# Editing a nanobody against coenzyme PQQ synthesis protein D

The target was coenzyme PQQ synthesis protein D from Thermobaculum terrenum, and the binder was a 121-residue nanobody.

Target sequence: MRLGRVLAVTPDAVPTRREGVSAHSLDEDLVLYPDGGDQAFLLNATAARVWQLLDGRTSLLAASTRIADEYGVDPDEALGDVLELAEYLRDAGLILTDGCVRGAEG

Starting nanobody: QVQLQESGGGLVQPGGSLRLSCAASGRIPSDVVLSWFRQAPGKEREFVAVATWSGRSTFYADSVQGRFTVSRDDAKNTVYLQMNSLKPEDTAVYYCAILERRRFYNHVSYWGQGTQVTVSA

Computed backbone of the complex, before any changes:
Amino acid sequence: MRLGRVLAVTPDAVPTRREGVSAHSLDEDLVLYPDGGDQAFLLNATAARVWQLLDGRTSLLAASTRIADEYGVDPDEALGDVLELAEYLRDAGLILTDGCVRGAEG
Amino acid sequence: QVQLQESGGGLVQPGGSLRLSCAASGRIPSDVVLSWFRQAPGKEREFVAVATWSGRSTFYADSVQGRFTVSRDDAKNTVYLQMNSLKPEDTAVYYCAILERRRFYNHVSYWGQGTQVTVSA
């Protein structure tokens, strides 16, 4: 029986971009710059597309499906990469997820 | 394998200027993103400035906007941070960094050793 204090993001998660994060283009890359200004995060072009899809209405599975279709990549690889990116963004505090709920589904 | 070496730090009075250099040894891919970070005592490392290798796009932290400028010299494989109107709160170890492209996100792949900037009356 394995037990994690913070659940991994799942394909069913529907993340939302945190308010107060501005985005600035650097050629093909995107700089995410949270208000208060002590960090910046660089996303490549594909990750920037994923970021735009995380609107609180798109599951990670749906986002990965769109990415796989738009970029012509293997859907299983796209899902794995989108999940990895979502975990990175969550750990960086850039998106909000429902993944850390201790039985409070009421 | 890339090594980054910052230089140009030192002690300066408020209102003064310094120019930091970040020299790279080894081959740098032409499509990397160059950035500067700093870390004040007891604080996390913070973003200062970023520029594309082409030099067409830059972005600066609010705290340094209008006072700091990034430039580069391709022939010398060197990036500069011109720091004007320095304030005591600019005191920190300054790091240059190269971000490499990954499948979906960039991450800092090479850090310099850091150079100390101290702004004190």

The site took in strands bearing the target's His24, Leu26, Asp29, Val31, Tyr33 and Leu42, nearby loops, and a helical face with Asp81, Glu84, Leu85 and Tyr88. Numbering is sequential along each chain and follows no antibody scheme.

None of these nanobodies was made or assayed, so every structure and binding effect is a prediction. Each variant was compared with the parent sequence, meaning the best design up to that point.

## Asn106Tyr

Asn106Tyr, in CDR3, gave a far better predicted binder and became the parent sequence. The asparagine had rested on the target's Leu42 and formed a backbone-to-backbone hydrogen bond with it. Tyrosine kept this arrangement while also packing against and hydrogen bonding to the target's Asp29. A ring tipped with a hydroxyl probably suited a spot where hydrophobic and acidic side chains lay together.

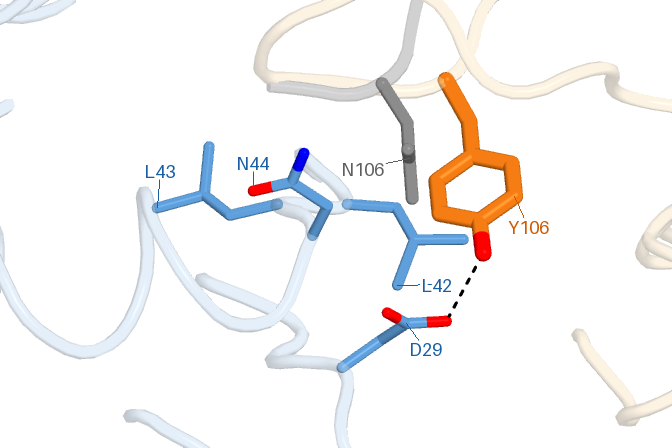
Asn106Tyr beside the target's Asp29 and Leu42, with the old side chain gray, the new one orange and target residues blue. In every panel, a dashed line is a polar contact in that particular model; the text counts only contacts that most of the models share.

## Ser54Tyr/Ser57Asp/Arg102Thr/Phe104Tyr

These four edits left predicted binding about level and were not kept. In CDR3, Tyr104 hydrogen bonded to the target's Asp81 and touched Ala47 but gave up Leu85. In CDR2, Asp57 put a negative charge near the target's Asp27. Positions 54 and 102 went from marginal contact to nothing steady. Gains and losses may have cancelled, or all been small.

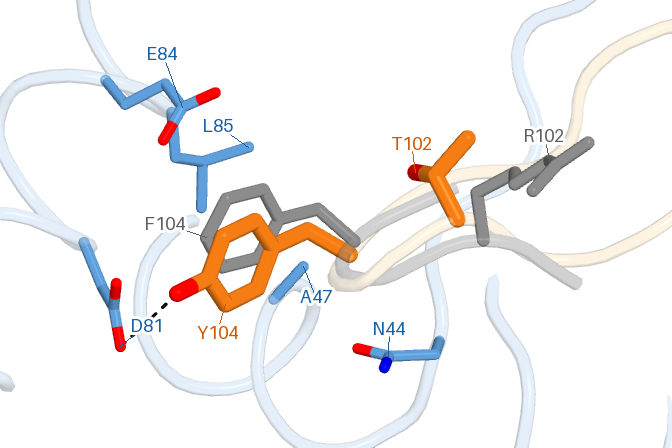
Phe104Tyr and Arg102Thr near the target's Asn44, Ala47, Asp81 and Leu85.

## Phe104Trp

Phe104Trp was neither a better nor a poorer predicted binder, so phenylalanine stayed. Tryptophan preserved the backbone hydrogen bond to the target's Asn44 and the packing on Asp81 and Leu85, and also reached Thr46 and Ala47. The helical face had room for a larger ring but apparently did not reward it.

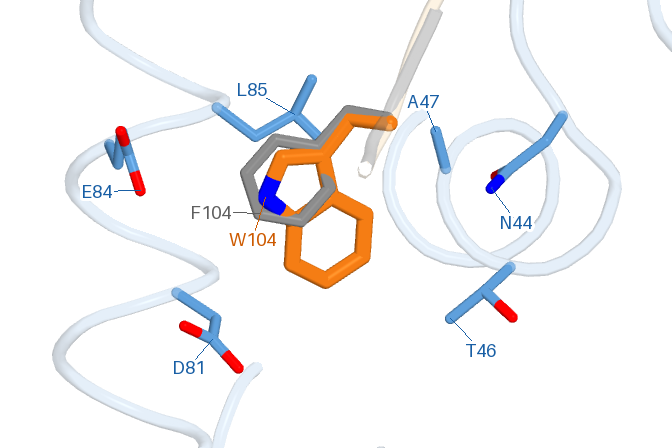
Phe104Trp among the target's Thr46, Ala47, Asp81 and Leu85.

## Ser57Lys/Phe59Met/Arg101Tyr/Tyr105Asp

This set produced a far poorer predicted binder and was dropped. The nanobody could not be placed reliably, leaving only the old contacts to reason from. Phe59 in CDR2 had covered the target's His24, Val31 and Tyr33, and Tyr105 in CDR3 had lain on Leu43 and Tyr88. Losing either ring could have hurt, though Ser57's hydrogen bonds to the target's Asp27 and Arg101's contact with Asn44 were also at stake.

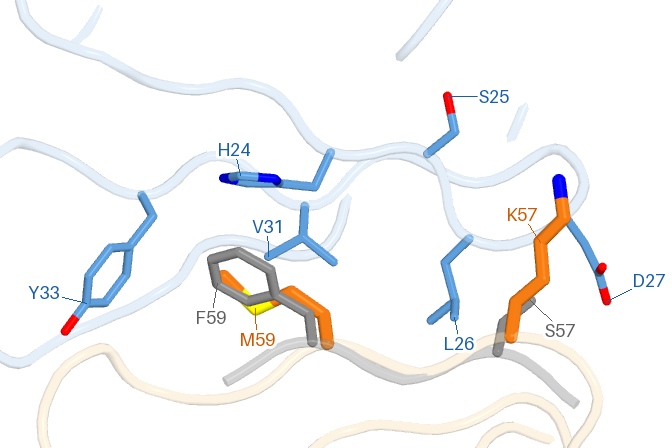
Phe59Met and Ser57Lys with the target's His24, Leu26, Asp27, Val31 and Tyr33.

## Ser54Tyr

On its own, Ser54Tyr made no real difference to predicted binding and was not retained. Serine had only grazed the target's Asp27, and tyrosine found no lasting partner, although the binder's Thr52 picked up a hydrogen bond to that aspartate. Position 54 seemed too peripheral for a ring to help.

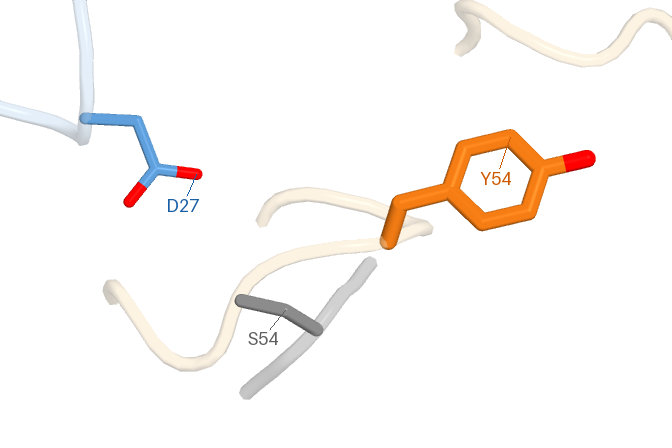
Ser54Tyr near the target's Asp27.

## Phe59His/Arg103Thr

The pair Phe59His/Arg103Thr was rejected as a far poorer predicted binder. No dependable binding mode emerged. Histidine offered a smaller, more polar ring to the patch around the target's Val31, while threonine could not reproduce the salt bridges from Arg103 in CDR3 to the target's Asp81 and Glu84. Either could have been responsible.

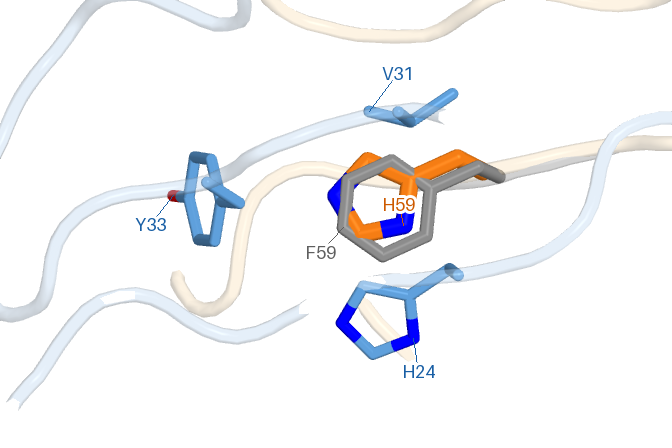
Phe59His by the target's His24, Val31 and Tyr33, with the variant overlaid on the earlier design's pose.

## Phe59Trp/Arg103Thr/Phe104Tyr/Tyr106Arg

Together these edits made a far poorer predicted binder, and the parent sequence stood. The docking was too uncertain to read new contacts. The set enlarged the ring over the target's Val31, removed the charge facing Asp81 and Glu84, and replaced the tyrosine on Asp29 and Leu42. Tyr104 had been tolerated earlier, making it the least likely culprit.

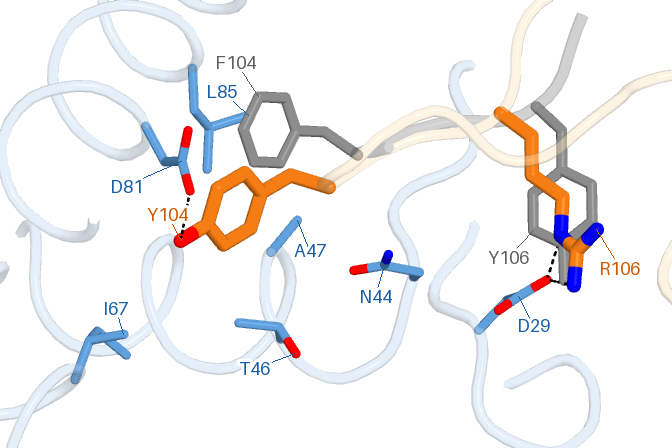
Phe104Tyr and Tyr106Arg with the target's Asp29, Asn44, Asp81 and Leu85.

## Phe59Leu

Phe59Leu alone yielded a far poorer predicted binder and was discarded. Leucine still touched the target's His24 and Val31 but no longer its Tyr33, and the binder's Arg101 lost contact with Asn44. Hydrophobicity alone appeared insufficient, and a flat phenyl ring probably fitted best between the two target rings. That would also fit the methionine, histidine and tryptophan variants, although each carried other edits.

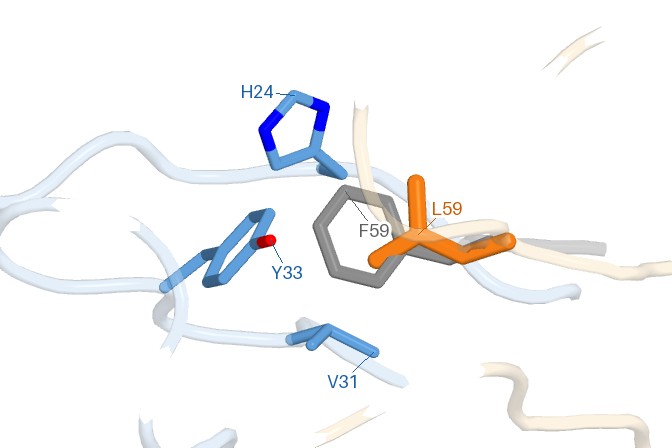
Phe59Leu against the target's His24, Val31 and Tyr33.

## Leu99Asn

Predicted binding hardly moved with Leu99Asn, which was not adopted. This CDR3 leucine only brushed the target's Leu42, and asparagine made no consistent contact, so there was probably little to lose.

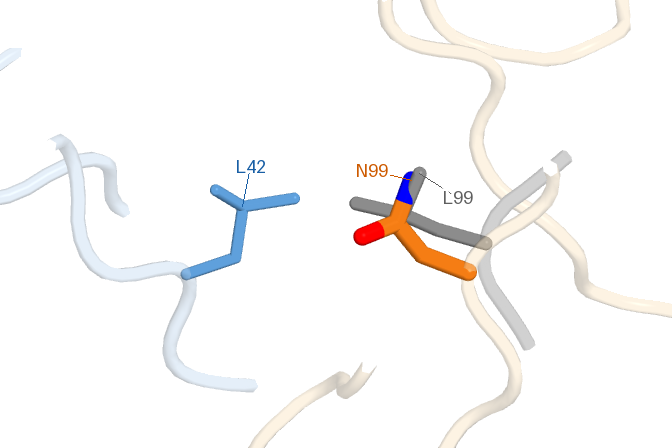
Leu99Asn near the target's Leu42.

## Thr52Val/Tyr106Trp

Thr52Val/Tyr106Trp came out as a poorer predicted binder and was set aside. Val52 in CDR2 packed on the target's Leu26 and Asp27 as threonine had, and Trp106 reproduced tyrosine's contacts with Asp29 and Leu42, hydrogen bonds included. Apart from the binder's Arg101 leaving the target's Asn44, the contacts offered no explanation.

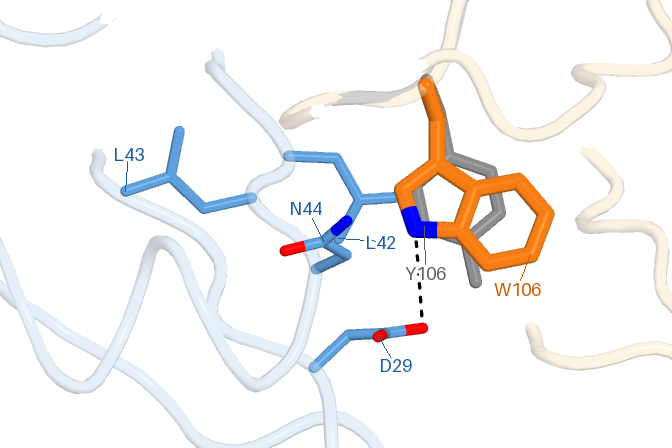
Tyr106Trp beside the target's Asp29, Leu42, Leu43 and Asn44.

## Ile28Val/Val33Tyr

With these two CDR1 edits the nanobody was a better predicted binder, and both entered the parent sequence. Val33 had touched only the target's Leu42. Tyrosine extended to Leu26 and Asp29 as well, hydrogen bonding to the Leu26 backbone and to Asp29, while the binder's Thr52 lost its packing on Leu26 and Asp27. Position 28 had no stable target contact either way, so fuller coverage by position 33 was the likelier cause, though it was not tested alone.

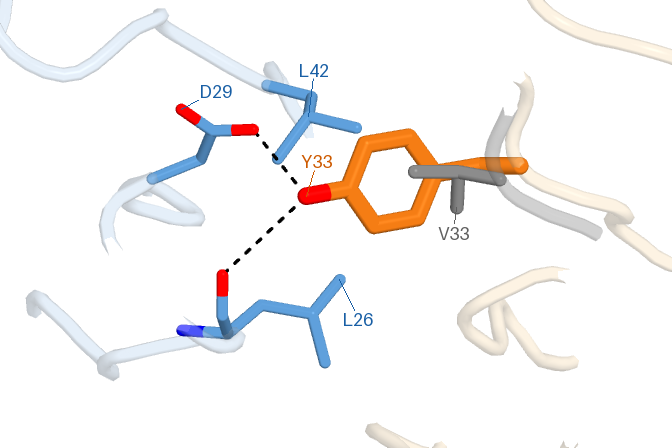
Val33Tyr with the target's Leu26, Asp29 and Leu42.

## Tyr33Lys/Thr58Pro/Arg101Lys/Tyr106Phe

A poorer predicted binder resulted from this combination, and it was not kept. The binder's Lys33 formed a salt bridge with the target's Asp29 but lost the hydrogen bond to the Leu26 backbone. Phe106 packed like tyrosine, without a hydroxyl for Asp29. Lys101 stayed on the target's Asn44 and Pro58 remained marginal, while the binder's Ser57 traded its bond to Asp27 for a backbone bond to His24. The new salt bridge apparently could not offset the other changes.

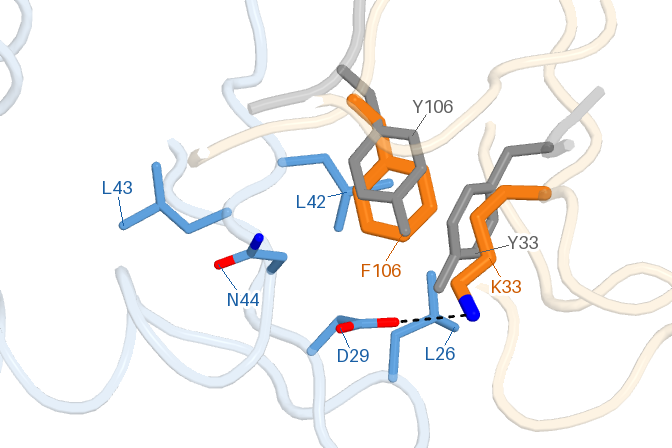
Tyr106Phe and Tyr33Lys around the target's Leu26, Asp29 and Leu42.

## Phe59Asn/Arg103Tyr/Tyr105Met/Tyr106Lys

This variant was a far poorer predicted binder and went no further. Its position on the target could not be established. It replaced the rings on the target's Val31, Tyr88 and Leu42 and removed the charge that had paired with Asp81 and Glu84. Given the Phe59Leu result, losing Phe59 might have been enough.

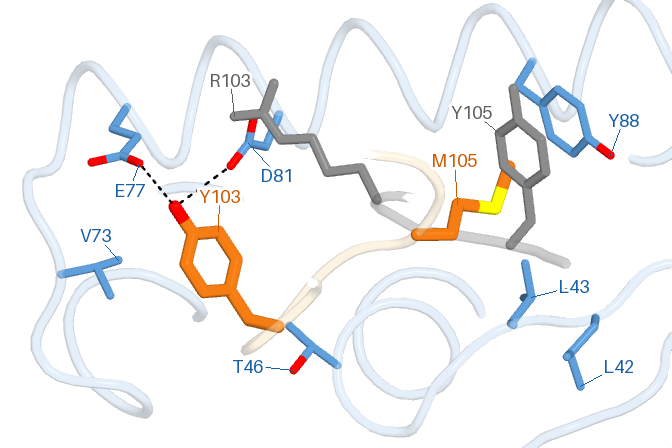
Tyr105Met and Arg103Tyr with the target's Leu43, Asp81 and Tyr88.

## Phe104Ser/Tyr106Asp

Phe104Ser/Tyr106Asp made a poorer predicted binder, leaving the parent sequence in place. CDR3 sat differently: Ser104 lost the target's Asp81, Glu84 and Leu85 and the backbone bond to Asn44, while Asp106 left Asp29 and Leu42 for Tyr88. The binder's Arg101 found a salt bridge with the target's Glu28, apparently too little compensation. Lost bulk and repulsion from Asp29 could both have driven the shift.

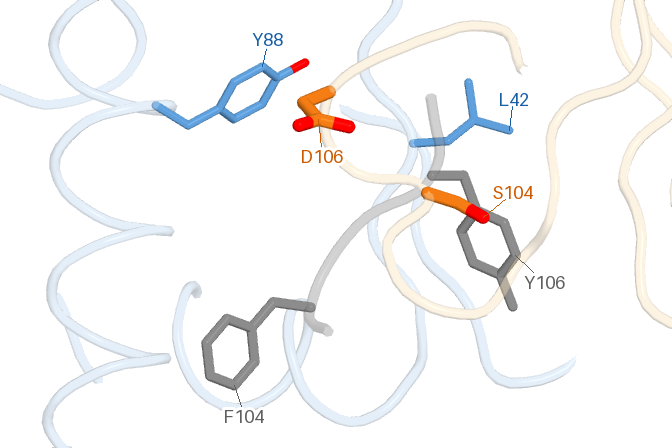
Tyr106Asp and Phe104Ser near the target's Leu42 and Tyr88, with the old binder overlaid on the new pose.

## Arg103Lys

Arg103Lys was an equivalent predicted binder, so arginine remained. Lysine maintained the salt bridges to the target's Asp81 and Glu84 and the backbone hydrogen bond to Asn44. Either long, positive side chain seemed to suit this acidic helix.

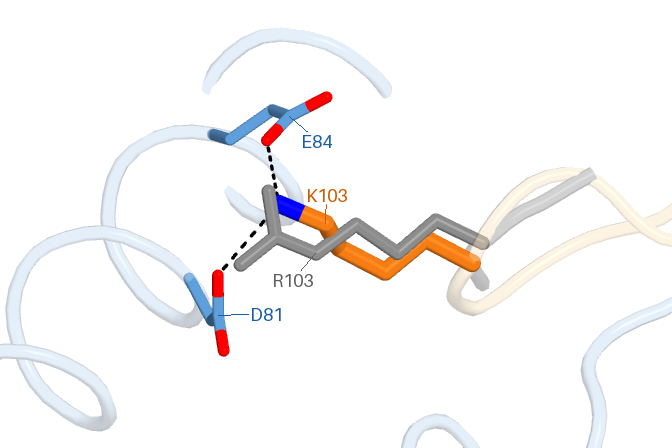
Arg103Lys facing the target's Asp81 and Glu84.

## Ser57Ala/Thr58Ala/Arg103Lys/Phe104Leu

These edits gave a better predicted binder, and all four were carried forward. Leu104 held the backbone bond to the target's Asn44 and the packing on Asp81 and Leu85, exchanging Glu84 for Thr46. Lys103 preserved the salt bridges. In CDR2, Ala57 gave up a hydrogen bond to the target's Asp27, and both alanines only skimmed the surface. Arg103Lys had been neutral alone, which pointed to the other edits or the combination, but the contacts did not clearly explain the gain.

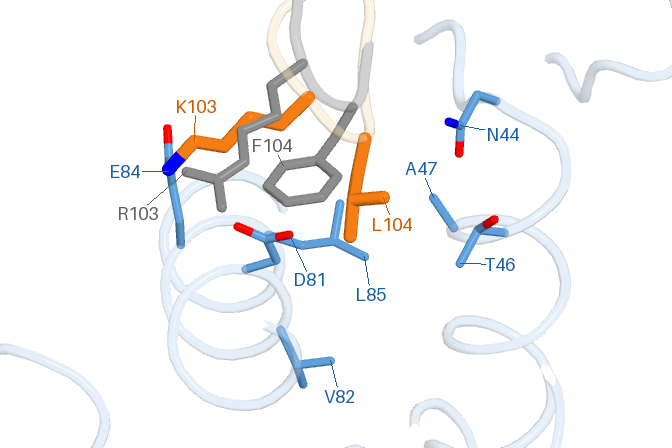
Phe104Leu and Arg103Lys with the target's Thr46, Asp81, Glu84 and Leu85.

## Tyr105Asp

The single edit Tyr105Asp led to a far poorer predicted binder and was rejected. Tyrosine had packed on the target's Tyr88 and hydrogen bonded to Glu84, whereas aspartate made only glancing contacts. The binder's Leu104 also lost Thr46, and its Tyr106 lost Leu43. A short, negative side chain probably both removed packing and was unwelcome beside the acidic helix.

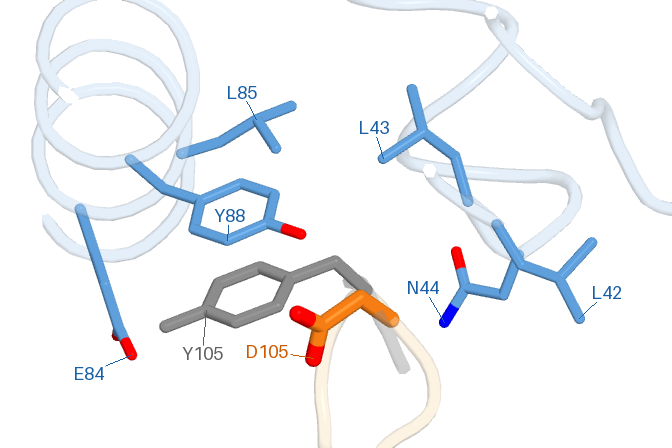
Tyr105Asp near the target's Glu84, Leu85 and Tyr88.

## Thr52Ser/Ala57Ser

Thr52Ser/Ala57Ser matched the parent sequence in predicted binding and was not taken up. Both positions lay at the fringe of the site, near the target's Leu26 and Asp27, before and after. Ser57 did not recover its hydrogen bond, and the result suggested that alanine there had not been the main source of the earlier gain.

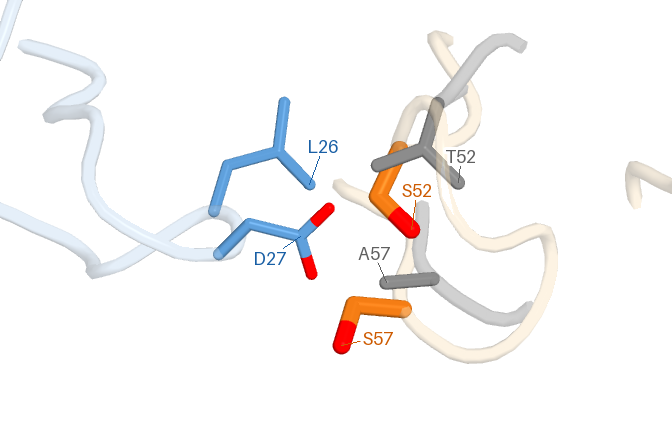
Ala57Ser and Thr52Ser by the target's Leu26 and Asp27.

## Tyr33Leu/Arg101Gln/Leu104Tyr/Tyr105Val

This set was about as good a predicted binder as the parent sequence, which stayed. The binder's Leu33 still covered the target's Leu26 and Leu42 without hydrogen bonds, and Val105 kept Tyr88 but lost Glu84. Meanwhile Gln101 gained a hydrogen bond to the target's Asn44, and Tyr104 added Ala47. Hydrophobic packing may have been the main job of positions 33 and 105, although the new contacts could have masked losses.

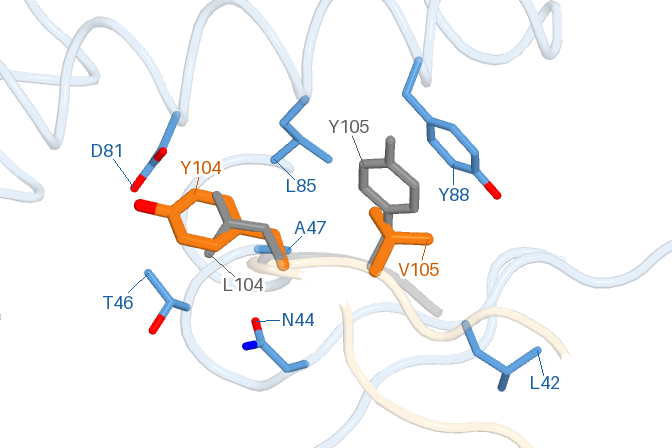
Leu104Tyr and Tyr105Val with the target's Ala47, Asp81, Leu85 and Tyr88.

## The resulting design

The best design carried Ile28Val/Val33Tyr/Ser57Ala/Thr58Ala/Arg103Lys/Phe104Leu/Asn106Tyr. It was a far better predicted binder than the starting nanobody, with a confidently modelled interface.

Final sequence: QVQLQESGGGLVQPGGSLRLSCAASGRVPSDVYLSWFRQAPGKEREFVAVATWSGRAAFYADSVQGRFTVSRDDAKNTVYLQMNSLKPEDTAVYYCAILERRKLYYHVSYWGQGTQVTVSA

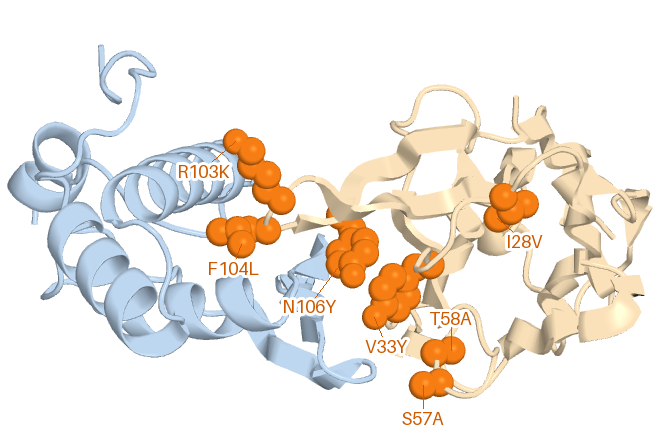
The whole final complex, with the target pale blue, the binder pale orange and side chains that differ from the start as orange spheres.

## What this target wants from a binder

On the target's strands, the predictions favored phenylalanine at binder position 59, spanning His24, Val31 and Tyr33, and tyrosine at 106, joining Leu42 to Asp29. Single edits supported both. At binder position 33 they favored a side chain that covered the target's Leu26 and Leu42, with tyrosine preferred and leucine tolerated in combination.

On the helical face, they favored lysine or arginine at 103 for the target's Asp81 and Glu84, although that charge was never removed alone. Position 104 suited leucine or an aromatic ring near the target's Leu85, with its backbone bonded to Asn44. Position 105 suited tyrosine, or possibly valine, against the target's Tyr88.

The predictions argued against replacing Phe59, putting aspartate at 105 and, less cleanly, putting charged residues at 106 or shrinking 104 to serine. Extra bulk at 54 or 104 brought no predicted benefit, and the fringe positions 54, 57 and 99 looked largely indifferent.